The surface that the binder covers runs from a helix and its following loop across a series of neighbouring loops, mixing nonpolar side chains with charged ones. It belongs to a pentapeptide repeat-containing protein from Salmonella enterica, and the sequence may represent just one domain.

Target sequence: MNSADLSKILEEHKVWITSMRESGSRANLRDANLRDANLCGANLCGANLRGANLRDADLRDANLCGADLRGADLRGANLCGADLRGADLRGADLPDLTFVILGEKYFISITNGEYVRAGCQNHTVEEWRKYSKQEIAEMDGRKALKFYPRLLDIIDFYIGKGERPDWLTSKEYADEVTE

Starting minibinder: GMKELIKRLRPLAKELAKEFGVEHEKVANIIQMLLMEAEDRGEVNEGINEEEIEKTVKEFKKAVEKELRSQ

Structure prediction before any mutation:
Amino acid sequence: MNSADLSKILEEHKVWITSMRESGSRANLRDANLRDANLCGANLCGANLRGANLRDADLRDANLCGADLRGADLRGANLCGADLRGADLRGADLPDLTFVILGEKYFISITNGEYVRAGCQNHTVEEWRKYSKQEIAEMDGRKALKFYPRLLDIIDFYIGKGERPDWLTSKEYADEVTE
Amino acid sequence: GMKELIKRLRPLAKELAKEFGVEHEKVANIIQMLLMEAEDRGEVNEGINEEEIEKTVKEFKKAVEKELRSQ
Repeated sequence: MNSADLSKILEEHKVWITSMRESGSRANLRDANLRDANLCGANLCGANLRGANLRDADLRDANLCGADLRGADLRGANLCGADLRGADLRGADLPDLTFVILGEKYFISITNGEYVRAGCQNHTVEEWRKYSKQEIAEMDGRKALKFYPRLLDIIDFYIGKGERPDWLTSKEYADEVTE
Repeated sequence: GMKELIKRLRPLAKELAKEFGVEHEKVANIIQMLLMEAEDRGEVNEGINEEEIEKTVKEFKKAVEKELRSQ
């Protein structure tokens, strides 16, 4: 697919999003050849990407929320910072160190071993390992505080063990999250 | 119906974009995400009534505010 055709599809999609479905068109990129495409920051929310070839595509910070990615080839794609909440990834080939985890208390994704999303919070692995108790509490209160050690366990499992904030071993924290 | 829900969500998108000083597209994306999730779960459909619309708009407003504060 040439870049002019892609730009036209994405512009129509942007109008469809910003007009709240009143005008424009939902992007139809089913089976499209998007190998090496520059889609950095692209708004692909709800796009049809079923079976698309996205090998080595630049999808940094792309909005892929609700996108249909069934059977898409994302090997070598850069998904750092991308939002995959609600995306349909059945049969997709994902890049290295990229995981989408369903069934936890929050939506969790790890992209290219670099970014971790938990719900609406999307931060680097390094940032996640350094947050203060107050910062975690401000994210979603006691629910976030209780979940935070499990999030760090998940990161450690897929990415490798790293440092944790000292306050997780404090009596104040233990008292706050214990029944 | 769905058309009435979406019509109610349009001014919400504009209001919140102005309130938070962010691009309209950013708020519209969050609302589209919420709408697609609700459609997938069957929580909104062609038969949605006015009471359900009011509840959904209020819930979406809170969810959008939460998303925008995380950034």

The binder has 71 residues. Its first helix meets target S19, M20 and E22, its second stretches from target K14 and T18 towards R21, C65 and R85, and its third reaches target R85 and C120. All structures and binding effects here are predicted by computation, and none is measured in a laboratory.

## Design 1

With I6L/Q32M, the modelled interface improves over the start. Binder L6 keeps the contact that isoleucine makes with target M20 and adds R21. M32 gives up glutamine's hydrogen bond to target R21 but lies against W16, I17, M20 and R21. Broader packing may explain the gain, though neither substitution is tested alone. Both carry forward.

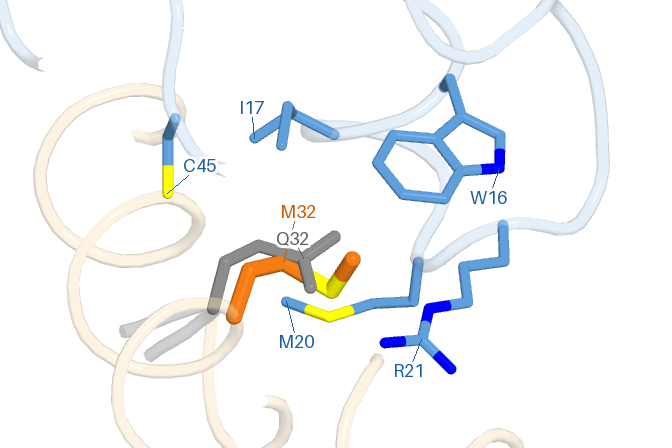
Q32M beside target W16, I17, M20 and R21, with the old side chain gray, the new one orange and target residues blue. Only one of the repeated predictions is pictured each time, with dashes for its possible hydrogen bonds; a bond that most other predictions lack is treated as absent in the text.

## Design 2

L6W/A28F is expected to give a weaker binder than design 1. W6 has the same partners as leucine, while F28 exchanges target I17 for T18 and M20. Binder R10 loses its hydrogen bond to the target M20 backbone, and binder H24 leaves T18, suggesting that the rings displace their neighbours.

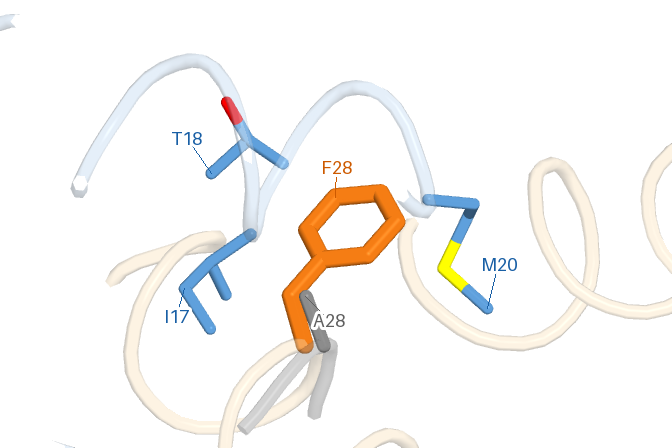
A28F with target I17, T18 and M20.

## Design 3

The modelled interface deteriorates when A13D/E39N is applied to design 1. N39 loses the salt bridge to target R21. D13 sits against target M20, which alanine only grazes, and binder L6 loses that contact. The missing charge pair or the new charge beside a nonpolar residue could be responsible.

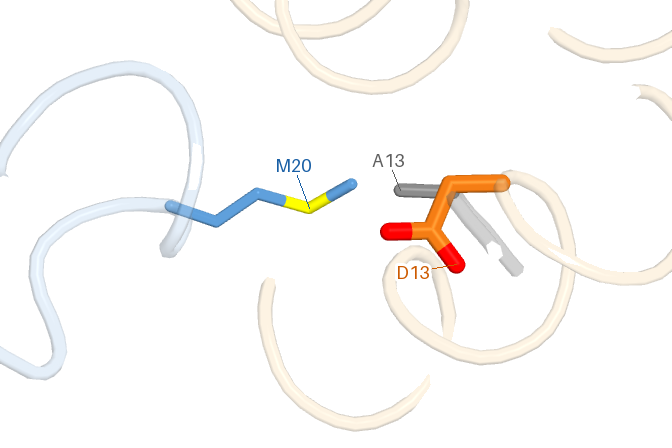
A13D next to target M20.

## Design 4

M32V/M36H yields a design expected to bind more weakly than design 1. The short valine touches only target C45, abandoning W16, I17, M20 and R21. H36 keeps target G46 but trades W16 for G66. Uncovering this largely nonpolar patch is a likely cost.

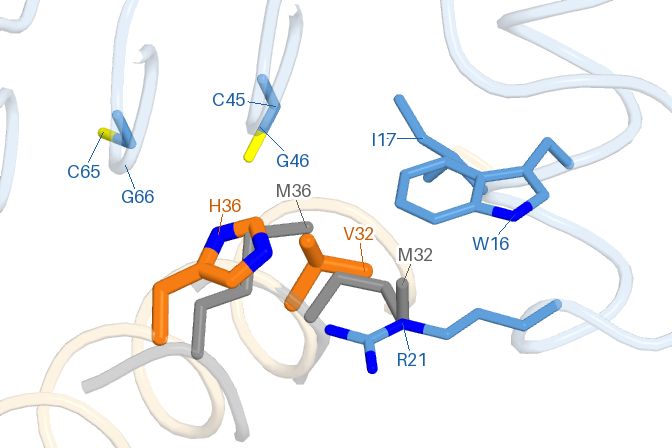
M32V and M36H among target W16, I17, R21, C45, G46 and G66.

## Design 5

Under L6F/A28L, the modelled interface deteriorates relative to design 1. F6 loses target R21, and L28 shifts from target I17 to T18. Binder R10 also loses its hydrogen bonds to the backbone of target S19 and M20. As in design 2, extra bulk at these positions appears to disturb the first helix's fit.

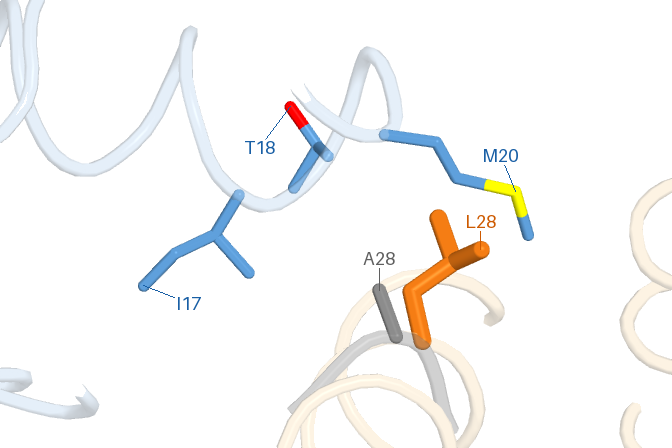
A28L alongside target I17, T18 and M20.

## Design 6

The M32W/S70F design is expected to be a weaker binder than design 1. W32 retains methionine's partners and adds target C45 and a hydrogen bond to the I17 backbone. F70 extends from target C120 to E138 and M139. Binder L35 and M36 lose target R21 and W16 respectively, but with so much gained, the contacts do not clearly explain the result.

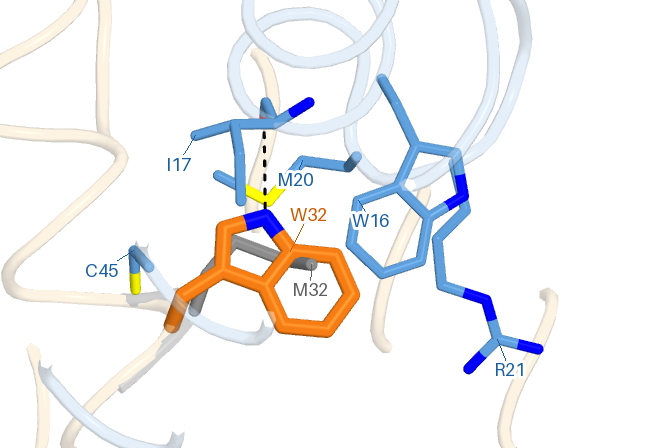
M32W amid target W16, I17, M20, R21 and C45.

## Design 7

L6W/E25F makes the modelled interface deteriorate sharply from design 1. F25 lies against target K14, I17, T18 and N43, but cannot supply glutamate's salt bridge to K14 or hydrogen bond to N43. W6 loses target M20. Lost polar pairing and a poorly seated tryptophan may both contribute.

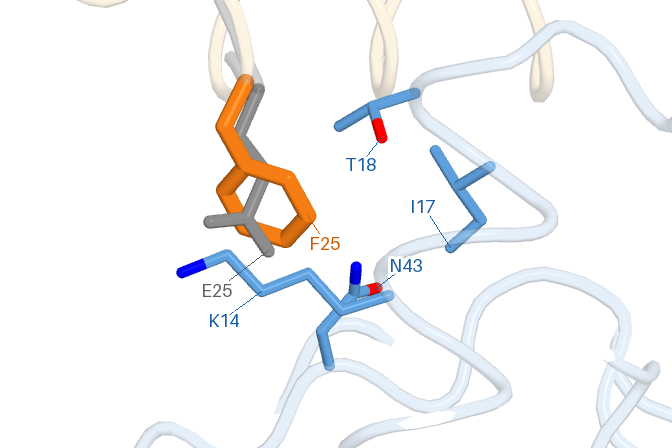
E25F with target K14, I17, T18 and N43.

## Design 8

With L6M/E39K, the design is expected to be a much weaker binder than design 1. M6 preserves leucine's contacts with target M20 and R21. K39 replaces the salt bridge to R21 with a nearby like charge, and binder L35 also loses R21. Repulsion is the likelier cause, although it is not isolated here.

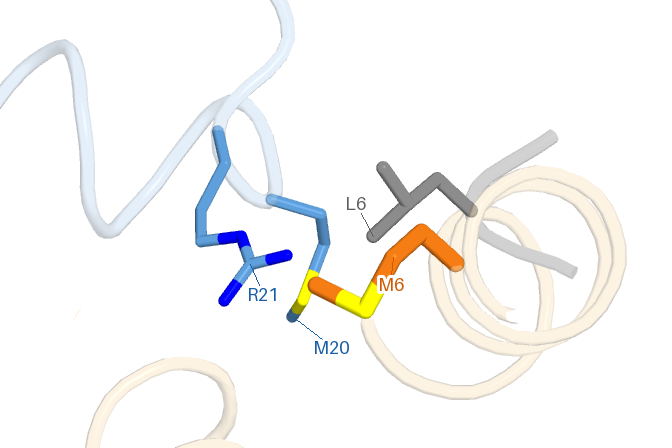
L6M beside target M20 and R21.

## Design 9

M32Q/M33F improves the modelled interface over design 1. The restored Q32 makes hydrogen bonds to target R21 and the I17 backbone. F33 keeps target C65 and R85 and adds G66 and G86. Glycines leave their backbone exposed, which plausibly suits a flat ring. This becomes the best design so far, carrying L6 and F33, with glutamine back at 32.

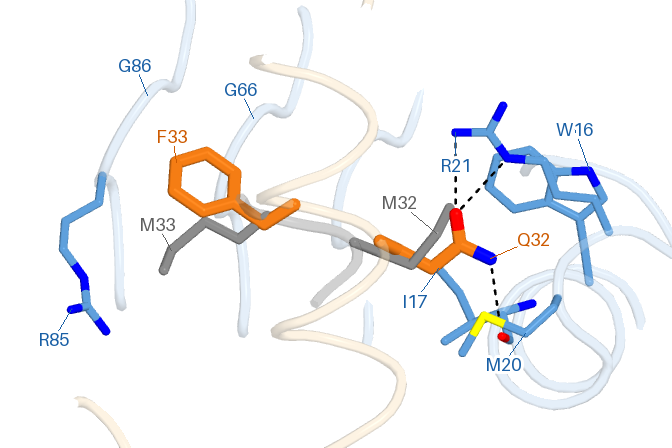
M32Q and M33F with target W16, I17, M20, R21, G66, R85 and G86.

## Design 10

Adding N29S/I30M is expected to make a stronger binder than design 9. The smaller S29 preserves asparagine's hydrogen bond to target N43 and also touches C45, while binder E25 settles against N43. Position 30 has no lasting target contact with either side chain, so any effect there is probably indirect. Both substitutions join the best design so far.

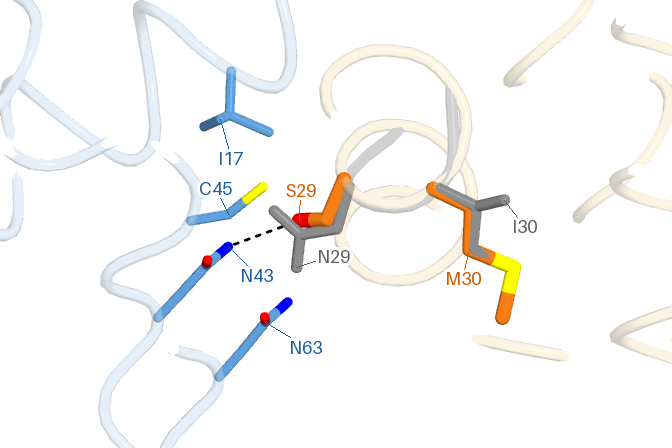
N29S and I30M, shown with target I17, N43, C45 and N63.

## Design 11

Q32Y/Q71H leaves the modelled interface about level with design 10. Y32 replaces hydrogen bonds to target I17 and R21 with one to W16, and rests against all three. Binder S29, L35 and M36 lose packing, perhaps offsetting the ring's contribution. Position 71 stays out of regular contact. Neither substitution is kept.

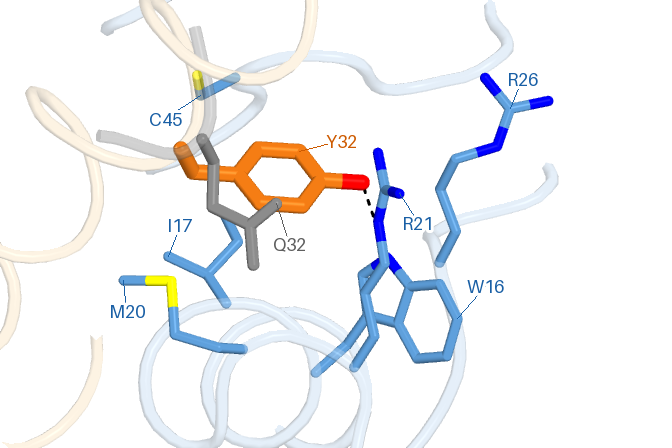
Q32Y among target W16, I17, M20, R21 and C45.

## Design 12

With R10L/S29H, the modelled interface deteriorates greatly from design 10. L10 still touches target S19 and M20, but loses the hydrogen bond to the S19 backbone and the salt bridge to E22. H29 keeps a hydrogen bond to target N43 while moving from C45 to I17. Its ring may be too large for this spot.

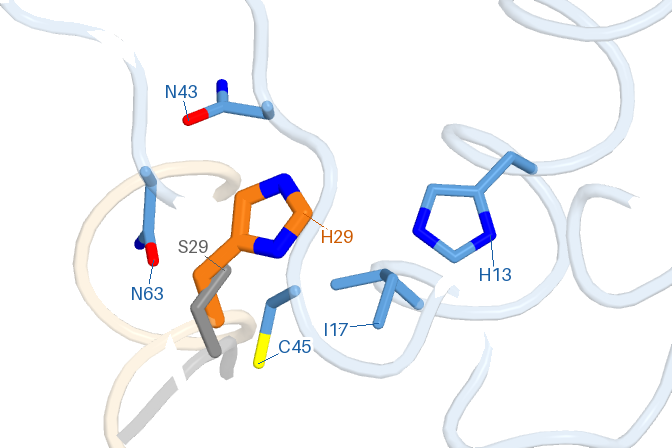
S29H near target I17, N43, C45 and N63.

## Design 13

A much weaker binder than design 10 is expected from M2E/A28I. I28 adds target M20 to alanine's I17 and T18, but binder L6 loses both M20 and R21. Position 2, previously without a stable partner, only brushes target R21. A larger residue at 28 again coincides with lost contacts on the binder's first helix, which suggests crowding.

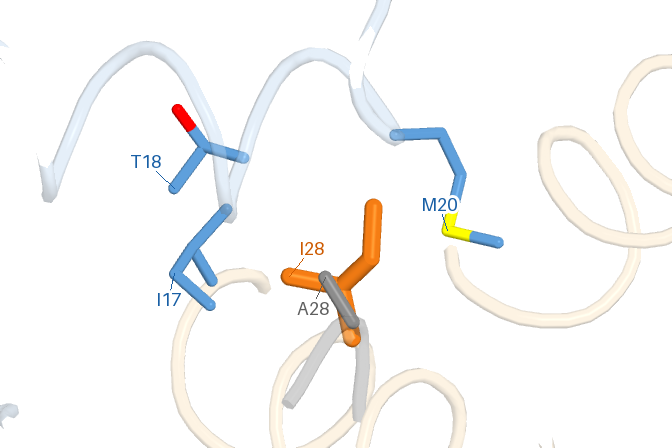
A28I against target I17, T18 and M20.

## Design 14

R10L/H24E is expected to bind about as well as design 10. L10 again gives up the polar links to target S19 and E22, and E24 loses histidine's contact with target T18. These interactions seem dispensable, which points to S29H as the likelier problem in design 12. Design 10 remains the best design so far.

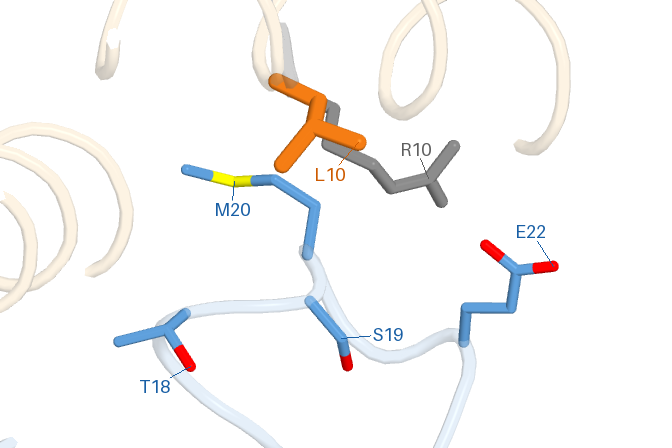
R10L with target T18, S19, M20 and E22.

## Design 15

After E25I/F33W, the modelled interface deteriorates compared with design 10. I25 has glutamate's neighbours but no hydrogen bond to target N43. W33 holds target C65 and R85 yet loses G66 and G86, so the larger ring apparently fits the glycines less well. Either loss could matter.

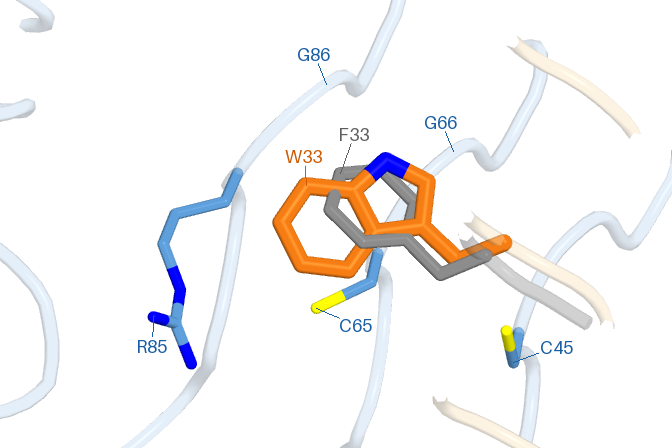
F33W beside target C65, G66, R85 and G86.

## Design 16

The modelled interface holds roughly steady when R10L/K26Q is applied to design 10. L10 keeps target S19 and M20 without arginine's polar links, and binder H24 gains a hydrogen bond to the target T18 backbone. Neither residue at 26 engages the target consistently. Arginine at 10 again looks replaceable, and the pair is not carried forward.

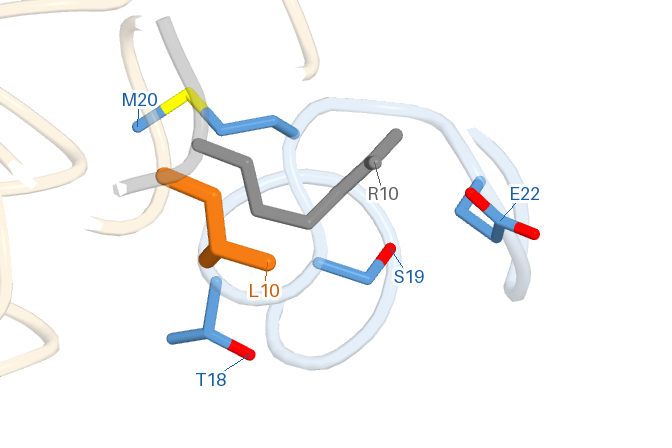
R10L alongside target T18, S19, M20 and E22.

## Design 17

E25M/E39A is expected to produce a weaker binder than design 10. M25 adds target I17 but forfeits the N43 hydrogen bond, and A39 cannot pair with target R21. Binder L35 and M36 also lose target R21 and W16. Extra nonpolar contact seems a poor exchange for these interactions.

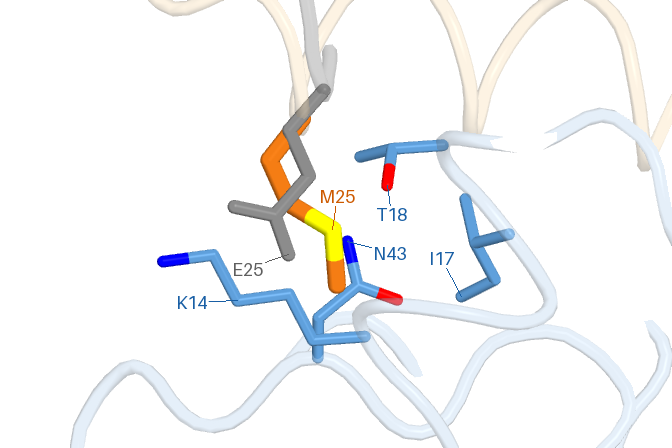
E25M among target K14, I17, T18 and N43.

## Design 18

With L6I/L35A, the modelled interface deteriorates from design 10. I6 keeps target M20 but loses R21, and A35 scarcely reaches R21, where leucine rests against it. Binder L9 also leaves M20. Both substitutions strip cover from the arginine's long side chain, a plausible shared cause.

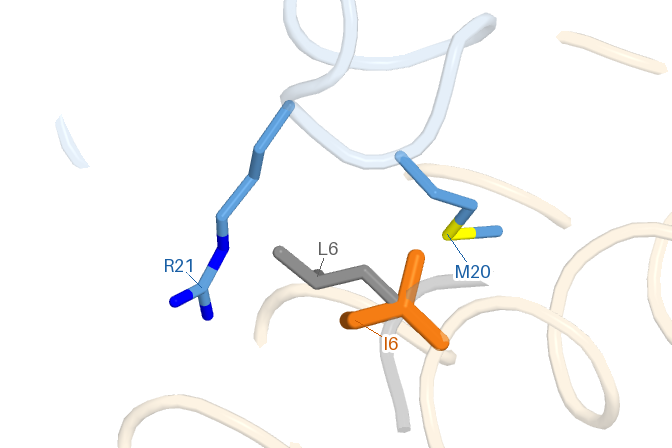
L6I next to target M20 and R21.

## The best design and what the target favors

Design 10 is the best overall. It carries I6L/N29S/I30M/M33F, its interface is predicted with confidence, and it is expected to be a much stronger binder than the start.

Final sequence: GMKELLKRLRPLAKELAKEFGVEHEKVASMIQFLLMEAEDRGEVNEGINEEEIEKTVKEFKKAVEKELRSQ

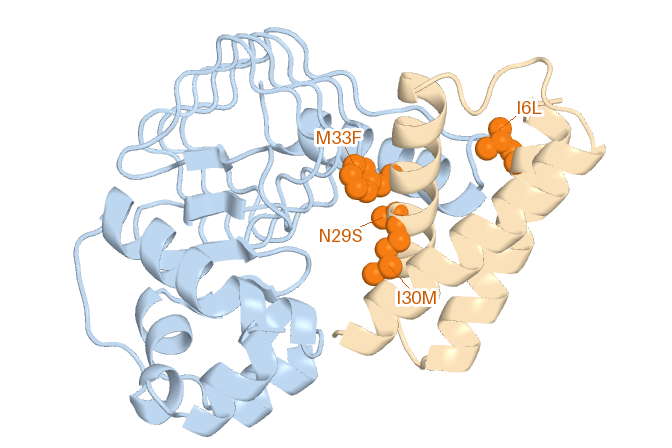
The final complex, with the target pale blue, the binder pale orange and side chains that differ from the start as orange spheres.

The predictions favor an interface carried mainly by the binder's second helix, although paired substitutions make each positional preference an inference. Around target M20 and R21, they favor leucines at binder positions 6 and 35, with glutamate at 39 to pair with the arginine. Position 32 needs reach: glutamine, methionine and tyrosine all appear in competitive designs, while valine and tryptophan appear in ones predicted to be weaker. Methionine at 36 covers target W16 and G46.

Near target N43, the predictions favor hydrogen-bonding side chains, glutamate at 25 and a small serine at 29. Alanine suits position 28 against the target helix, and phenylalanine at 33 suits the patch of target C65, G66, R85 and G86. Position 10 tolerates leucine despite the lost salt bridge.

The changes to avoid, by these predictions, are bulk at 28 or 29, aromatic rings at 6, nonpolar replacements at 25, and removing or especially reversing the negative charge at 39. A larger side chain that touches more of the target often does so at its neighbours' expense.